Engineer: The target is the PTS system lactose-specific EIIA component from Bacillota: MTREELELTTIEIVAFAGDARSKYLGALEAANKGDFNKAEELIEEGNECIQEAHKTQTSMIQAEAAGEKIDVGFLVVHAQDHLMTVMLLRDLVKNFINLYKKCN

The starting nanobody, numbered sequentially, is: EVQLLESGGGEVQPGGSLRLSCAASGFTYKRSIQSWYRQAPGKQREWVSHILSASSIIYAESVKGRFTISRDNAKNTLYLQMSSLRAEDTAVYYCARRAEINGRLVLVWGQGTLVTVKP

The two are predicted to dock like this:
């Protein structure tokens, strides 16, 4: 991959992960207000963002598997950190919503 | 065939405004980051702005507050609204976007549109 291609790929992963984070945090806010239908819609939108981040990550893995040199630096590590933390948030969001239901 | 075509460049006075467009055709990969870059004479190509969504927009510090990136997904067109133009904004402006070609995502560039800011 060229330097520009790698930079755009990693920025795209960060951007999709950021969008997903915003959707999941918005889902928790909606649940806090009792709007669980809106919370579910936002979770589905967040899941779509994670699918796009994964697709973008897969394109980088495919390039490396095809023999292209991938210059792994702090930018790539940063993109992975964003994706991993938002995947954890995805796994927990339903539990947080259930806590809101119990804490009425 | 995958193509990006920039338009809207031209001559403008300092402090003036221009709106650049980037028409995309042949793209099947729907959700990719879309970008503006520019290259001044004798310099390396530099980043101007990225857009992924309405909530995911980033600008280079040199253009922040003066340039606005946007897009129209129905028309498959990317825009750059430039205002308060300065001599240092003179450059060829390029759009860039990823496309899926033969099962791979590759970065595609347009041919560029010239913006000249003259006194």
């Amino acid at each position: 991959m060229t330097r520009e291609e790698l930079e755009l790929t990693t920025i795209e992963i960060v951007a999709f992960a950021g969008d997903a984070r915003s959707k999941y945090l918005g889902a928790l806010e909606a649940a806090n207000k009792g709007d669980f239908n809106k919370a579910e819609e936002l979770i589905e939108e967040g899941n779509e963002c994670i699918q796009e981040a994964h697709k973008t990550q897969t394109s980088m893995i495919q390039a490396e598997a095809a023999g292209e040199k991938i210059d792994v630096g702090f930018l790539v590590v940063h993109a992975q950190d964003h994706l991993m933390t938002v995947m954890l948030l995805r796994d927990l969001v339903k539990n947080f919503i259930n806590l809101y239901k119990k804490c009425n | 065939e995958v193509q990006l075509l920039e338009s809207g460049g031209g001559e403008v006075q300092p402090g003036g405004s221009l709106r650049l467009s980037c028409a995309a055709s042949g793209f099947t990969y729907k959700r990719s980051i879309q970008s503006w870059y520019r290259q001044a004479p004798g310099k390396q190509r530099e980043w101007v702005s990225h857009i992924l969504s309405a909530s995911s927009i980033i600008y280079a510090e040199s253009v922040k507050g003066r340039f606005t990136i946007s897009r129209d997904n129905a028309k498959n067109t990317l825009y750059l609204q430039m205002s308060s133009l300065r001599a240092e904004d003179t450059a060829v402006y390029y759009c860039a976007r990823r496309a899926e070609i033969n099962g791979r995502l590759v970065l595609v560039w347009g041919q560029g549109t010239l913006v000249t800011v003259k006194p």

Analyst: All structures and binding effects discussed here are computed predictions, not measurements.

Engineer: How does L107I, in the binder's CDR3, fare?

Analyst: It ranks better and is carried forward. Leucine and isoleucine both rest against target Glu5 and Leu8, so the gain may come from how the different branching fits that helix.

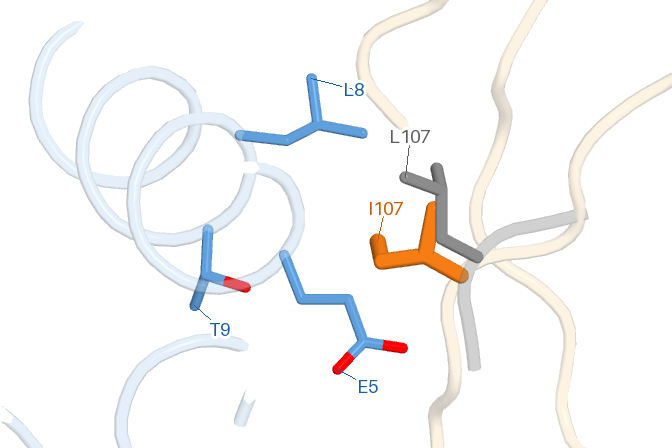
L107I beside target Glu5, Leu8 and Thr9, with the old side chain gray, the new one orange and target residues blue. The close-ups each come from a single predicted structure, whose polar contacts are dashed; a bond that most other predictions lack is treated as absent in the text.

Engineer: What about N102G, in the same loop?

Analyst: The ranking holds level, so Asn102 stays. Neither residue keeps a lasting contact with the target.

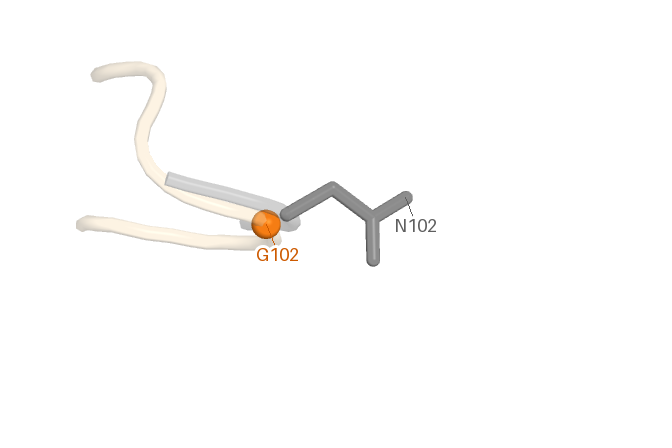
N102G, with no target residue near enough to draw.

Engineer: And S56P, in CDR2?

Analyst: Predicted binding is about the same, and serine stays. It only grazes target Ala15 and Asp19, while proline grazes Asp19 alone. Binder Tyr37 and Leu52 gain contacts with target Leu8 and Glu12, respectively, without evident benefit.

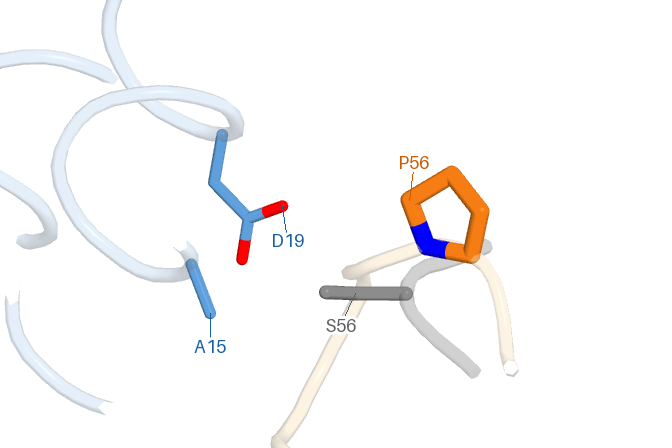
S56P near target Ala15 and Asp19.

Engineer: What does R31S+I33L+I107L do, across CDR1 and CDR3?

Analyst: This mutant ranks worse and is dropped. Beforehand, binder Arg31 lies against target Phe16 and Glu52, Ile33 against target Leu8, Ile11 and Glu12, and Ile107 against target Glu5 and Leu8. The mutant cannot be placed reliably on the target, so its contacts are unknown, and no single swap can be blamed.

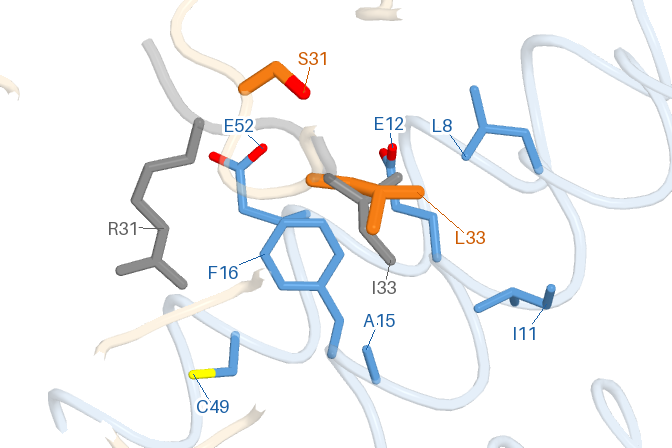
I33L and R31S laid onto the earlier pose, with target Leu8, Ile11, Glu12, Phe16 and Glu52.

Engineer: How about G103S, in CDR3?

Analyst: It makes no real difference to the ranking and is not kept. Neither glycine nor serine engages the target consistently.

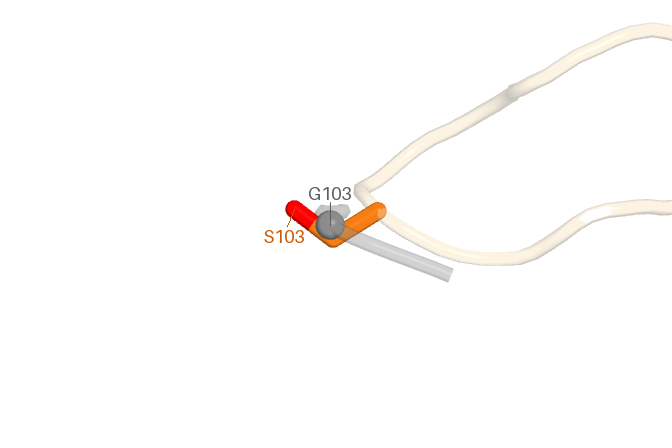
G103S, with no target residue within drawing range.

Engineer: And Y29N, in CDR1?

Analyst: It ranks alongside the best design so far, which keeps Tyr29. Asparagine gives up tyrosine's hydrogen bond to target Glu52, while binder Arg98 gains contact with target Leu8. The bond may matter little, or the two changes may cancel.

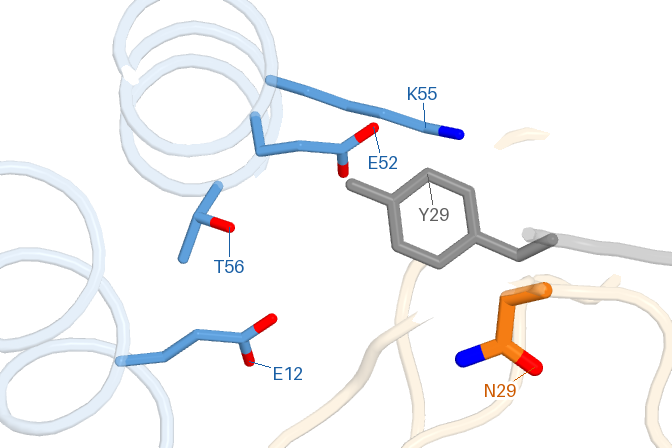
Y29N with target Glu12, Glu52, Lys55 and Thr56.

Engineer: What happens with the CDR1 swap I33L alone?

Analyst: It is predicted to strengthen binding and is adopted. Leucine retains the packing against target Ile11 and Glu12 and the backbone hydrogen bond to Glu12, but loses Leu8. Those contacts do not explain the gain. The result does suggest that the earlier triple mutant suffered from its other swaps or from the combination.

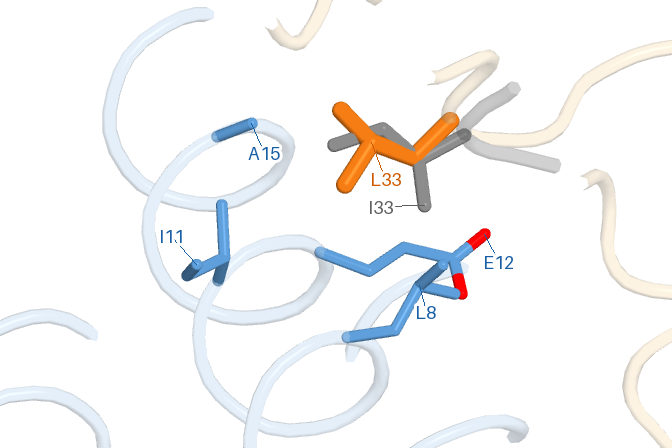
I33L among target Leu8, Ile11, Glu12 and Ala15.

Engineer: How does E100D+L105I, in CDR3, compare?

Analyst: The pair ranks better, and both are kept. Binder Leu105 merely brushes target Lys55, Thr56 and Ser59, whereas Ile105 settles against Met1, Ser59 and Met60. Neither acid at binder position 100 holds a steady contact. Binder Arg98 shifts a hydrogen bond from target Thr9 to Thr56, Ile107 reaches target Glu4, and Leu33 loses its backbone bond to target Glu12. Hydrophobic packing against the methionines plausibly helps, but the swaps' effects cannot be separated.

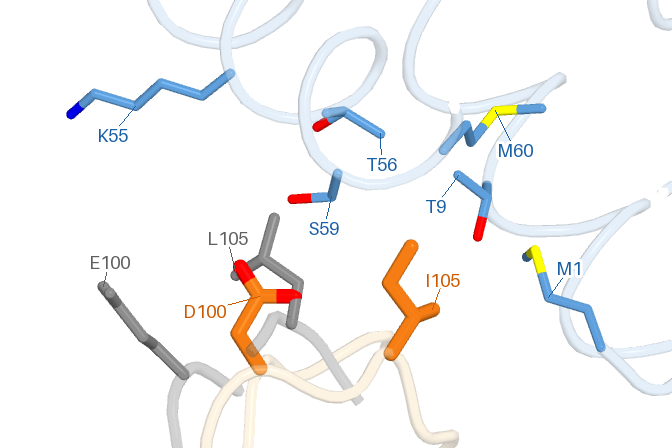
L105I and E100D with target Met1, Thr9, Lys55, Thr56, Ser59 and Met60.

Engineer: What about Q34M+I58G+V106T, one swap in each CDR?

Analyst: Predicted binding strengthens, making this the best design so far. Binder position 34 has no stable target contact either way, Gly58 loses isoleucine's faint touch on target Ile11, and position 106 still skims target Glu5. The new contacts lie elsewhere: binder Arg45 makes a backbone hydrogen bond to target Arg3, Trp47 meets target Ile11, and Ser56 hydrogen-bonds to the backbone of target Ala15. Together, the swaps may let the binder sit more snugly.

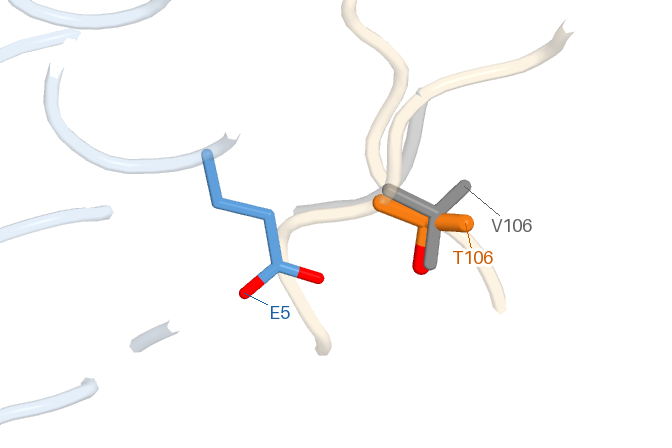
V106T beside target Glu5.

Engineer: And R97Y+I107V, in CDR3?

Analyst: The ranking hardly moves, so neither is adopted. Tyrosine, like arginine, only grazes target Leu8, and valine covers target Glu4, Glu5 and Leu8 as isoleucine does. Binder Tyr37 adds a contact with target Glu4. The similar coverage may explain the tie.

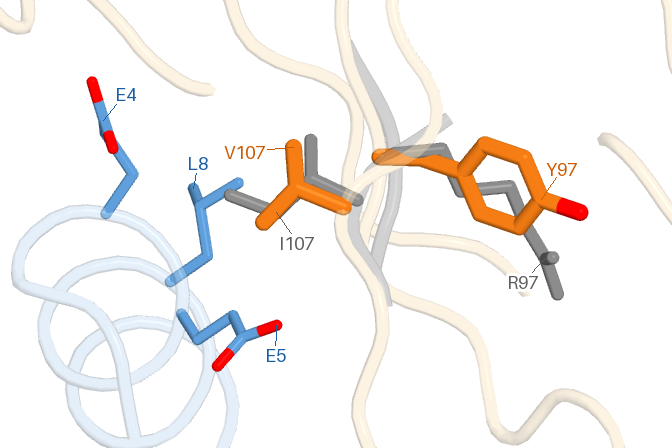
I107V and R97Y with target Glu4, Glu5 and Leu8.

Engineer: What does S56F do in CDR2?

Analyst: It is predicted to weaken binding and is discarded. Binder Ser56 now sits against target Ala15, hydrogen-bonding to its backbone and to Asp19. Phenylalanine contacts target Ile11, Val14 and Ala15 but has no hydroxyl for those bonds. Binder Tyr37 and Arg45 also lose their hydrogen bonds to target Glu7 and Arg3, and Trp47 leaves target Ile11, suggesting that the ring disturbs the wider fit.

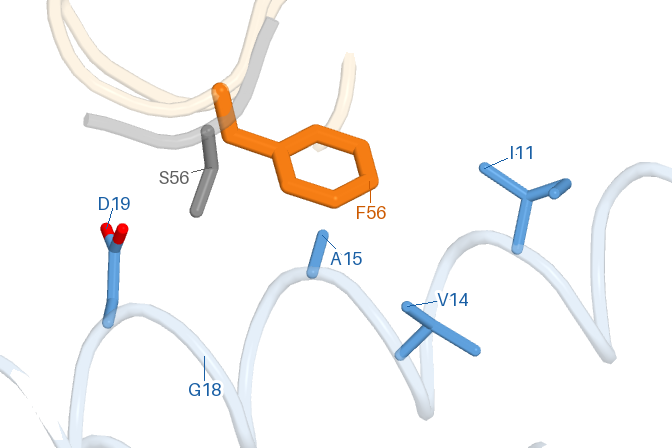
S56F with target Ile11, Val14, Ala15, Gly18 and Asp19.

Engineer: And S56I, at the same position?

Analyst: It ranks far worse, so serine remains. The binder takes a different pose, with Ile56 against target Glu45, Glu48 and Cys49 instead of bonding to Ala15 and Asp19. A bulky nonpolar group seems ill suited to the original site. Proline's earlier tie comes from a design where serine has yet to form those bonds.

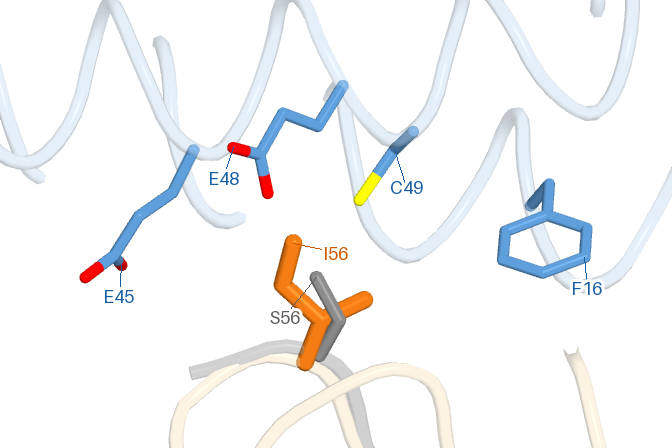
S56I with the old binder laid onto the new pose, near target Phe16, Glu45, Glu48 and Cys49.

Engineer: How does D100N, in CDR3, rank?

Analyst: About level, and aspartate stays. In the best design so far, binder Asp100 hydrogen-bonds to target Ser59. Asparagine does too, so the negative charge appears unnecessary.

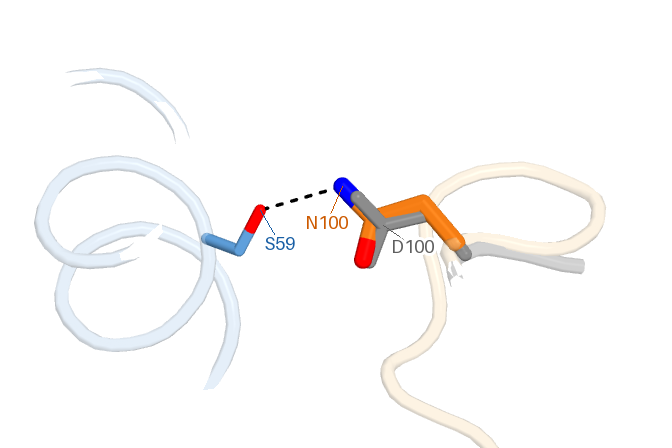
D100N beside target Ser59.

Engineer: What about L33I, in CDR1?

Analyst: It ranks worse, and Leu33 is retained. Both side chains lie against target Ile11 and Glu12, so the contacts offer no explanation, but the preference for leucine now holds in two backgrounds.

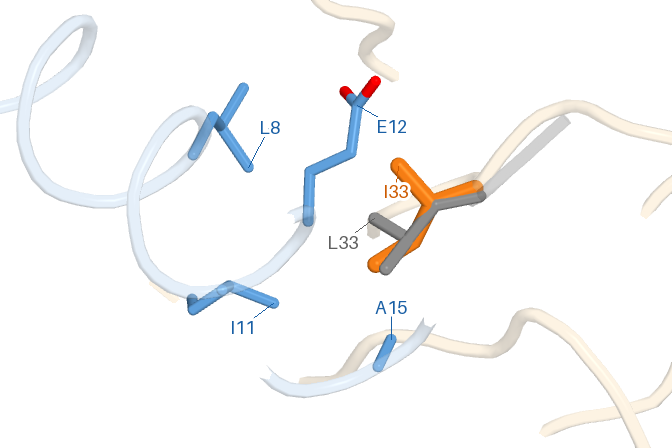
L33I among target Leu8, Ile11, Glu12 and Ala15.

Engineer: And S55R, in CDR2?

Analyst: Predicted binding is essentially unchanged, so Ser55 stays. Both residues just brush target Asp19 and Ser22, and arginine forms no salt bridge despite the nearby acid.

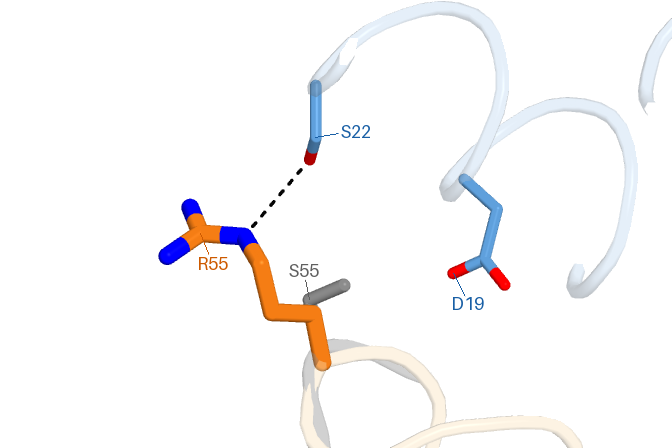
S55R near target Asp19 and Ser22.

Engineer: How does L52Y+I105N fare, in CDR2 and CDR3?

Analyst: The pair is predicted to weaken binding and is set aside. Tyrosine keeps leucine's contacts with target Phe16 and Asp19 but loses Ala15. Asparagine trades isoleucine's packing against target Met1, Glu5, Ser59 and Met60 for a hydrogen bond to Thr9, and binder Asp100 loses its bond to target Ser59. Reduced nonpolar packing is a likely cause, though either swap could be responsible.

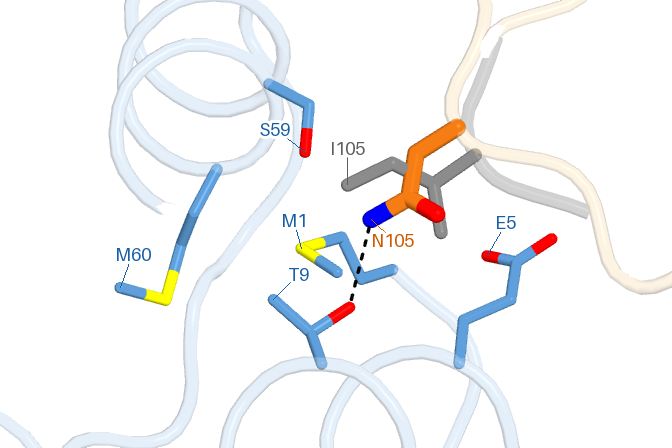
I105N with target Met1, Glu5, Thr9, Ser59 and Met60.

Engineer: Which design is best overall?

Analyst: The one carrying I33L+Q34M+I58G+E100D+L105I+V106T+L107I, which ranks far better than the start and has a confidently predicted interface: EVQLLESGGGEVQPGGSLRLSCAASGFTYKRSLMSWYRQAPGKQREWVSHILSASSIGYAESVKGRFTISRDNAKNTLYLQMSSLRAEDTAVYYCARRADINGRITIVWGQGTLVTVKP

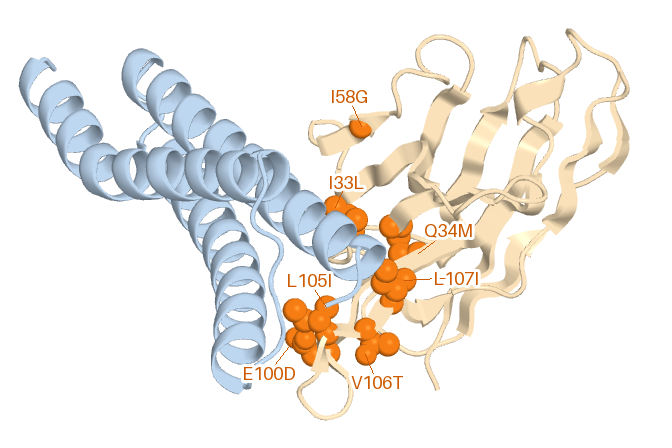
The final complex, with the target pale blue, the binder pale orange and side chains that differ from the start as orange spheres.

Engineer: What does this target want from a binder?

Analyst: The predictions favor nonpolar packing along the target helix from Glu4 to Asp19, supplied by binder Leu33, Leu52 and Ile107 with framework Tyr37, Trp47 and Trp109. Shape matters: leucine outranks isoleucine at 33, while the reverse holds at 107. Binder Ile105 covers target Met1 and Met60, though support for a hydrophobic residue there comes only from paired swaps.

Polar partners complete the modelled interface. Binder Arg45, Arg98 and Arg104 form salt bridges with target Glu4, Glu12 and Glu68, respectively, although no mutant tests them. Binder position 56 favors a small hydrogen-bonding serine facing target Ala15 and Asp19, and position 100 accepts aspartate or asparagine opposite target Ser59.

The predictions argue against bulky hydrophobic residues at binder position 56 and against combining Tyr52 with Asn105, and they show little to gain from the swaps tried at 29, 55, 102 and 103.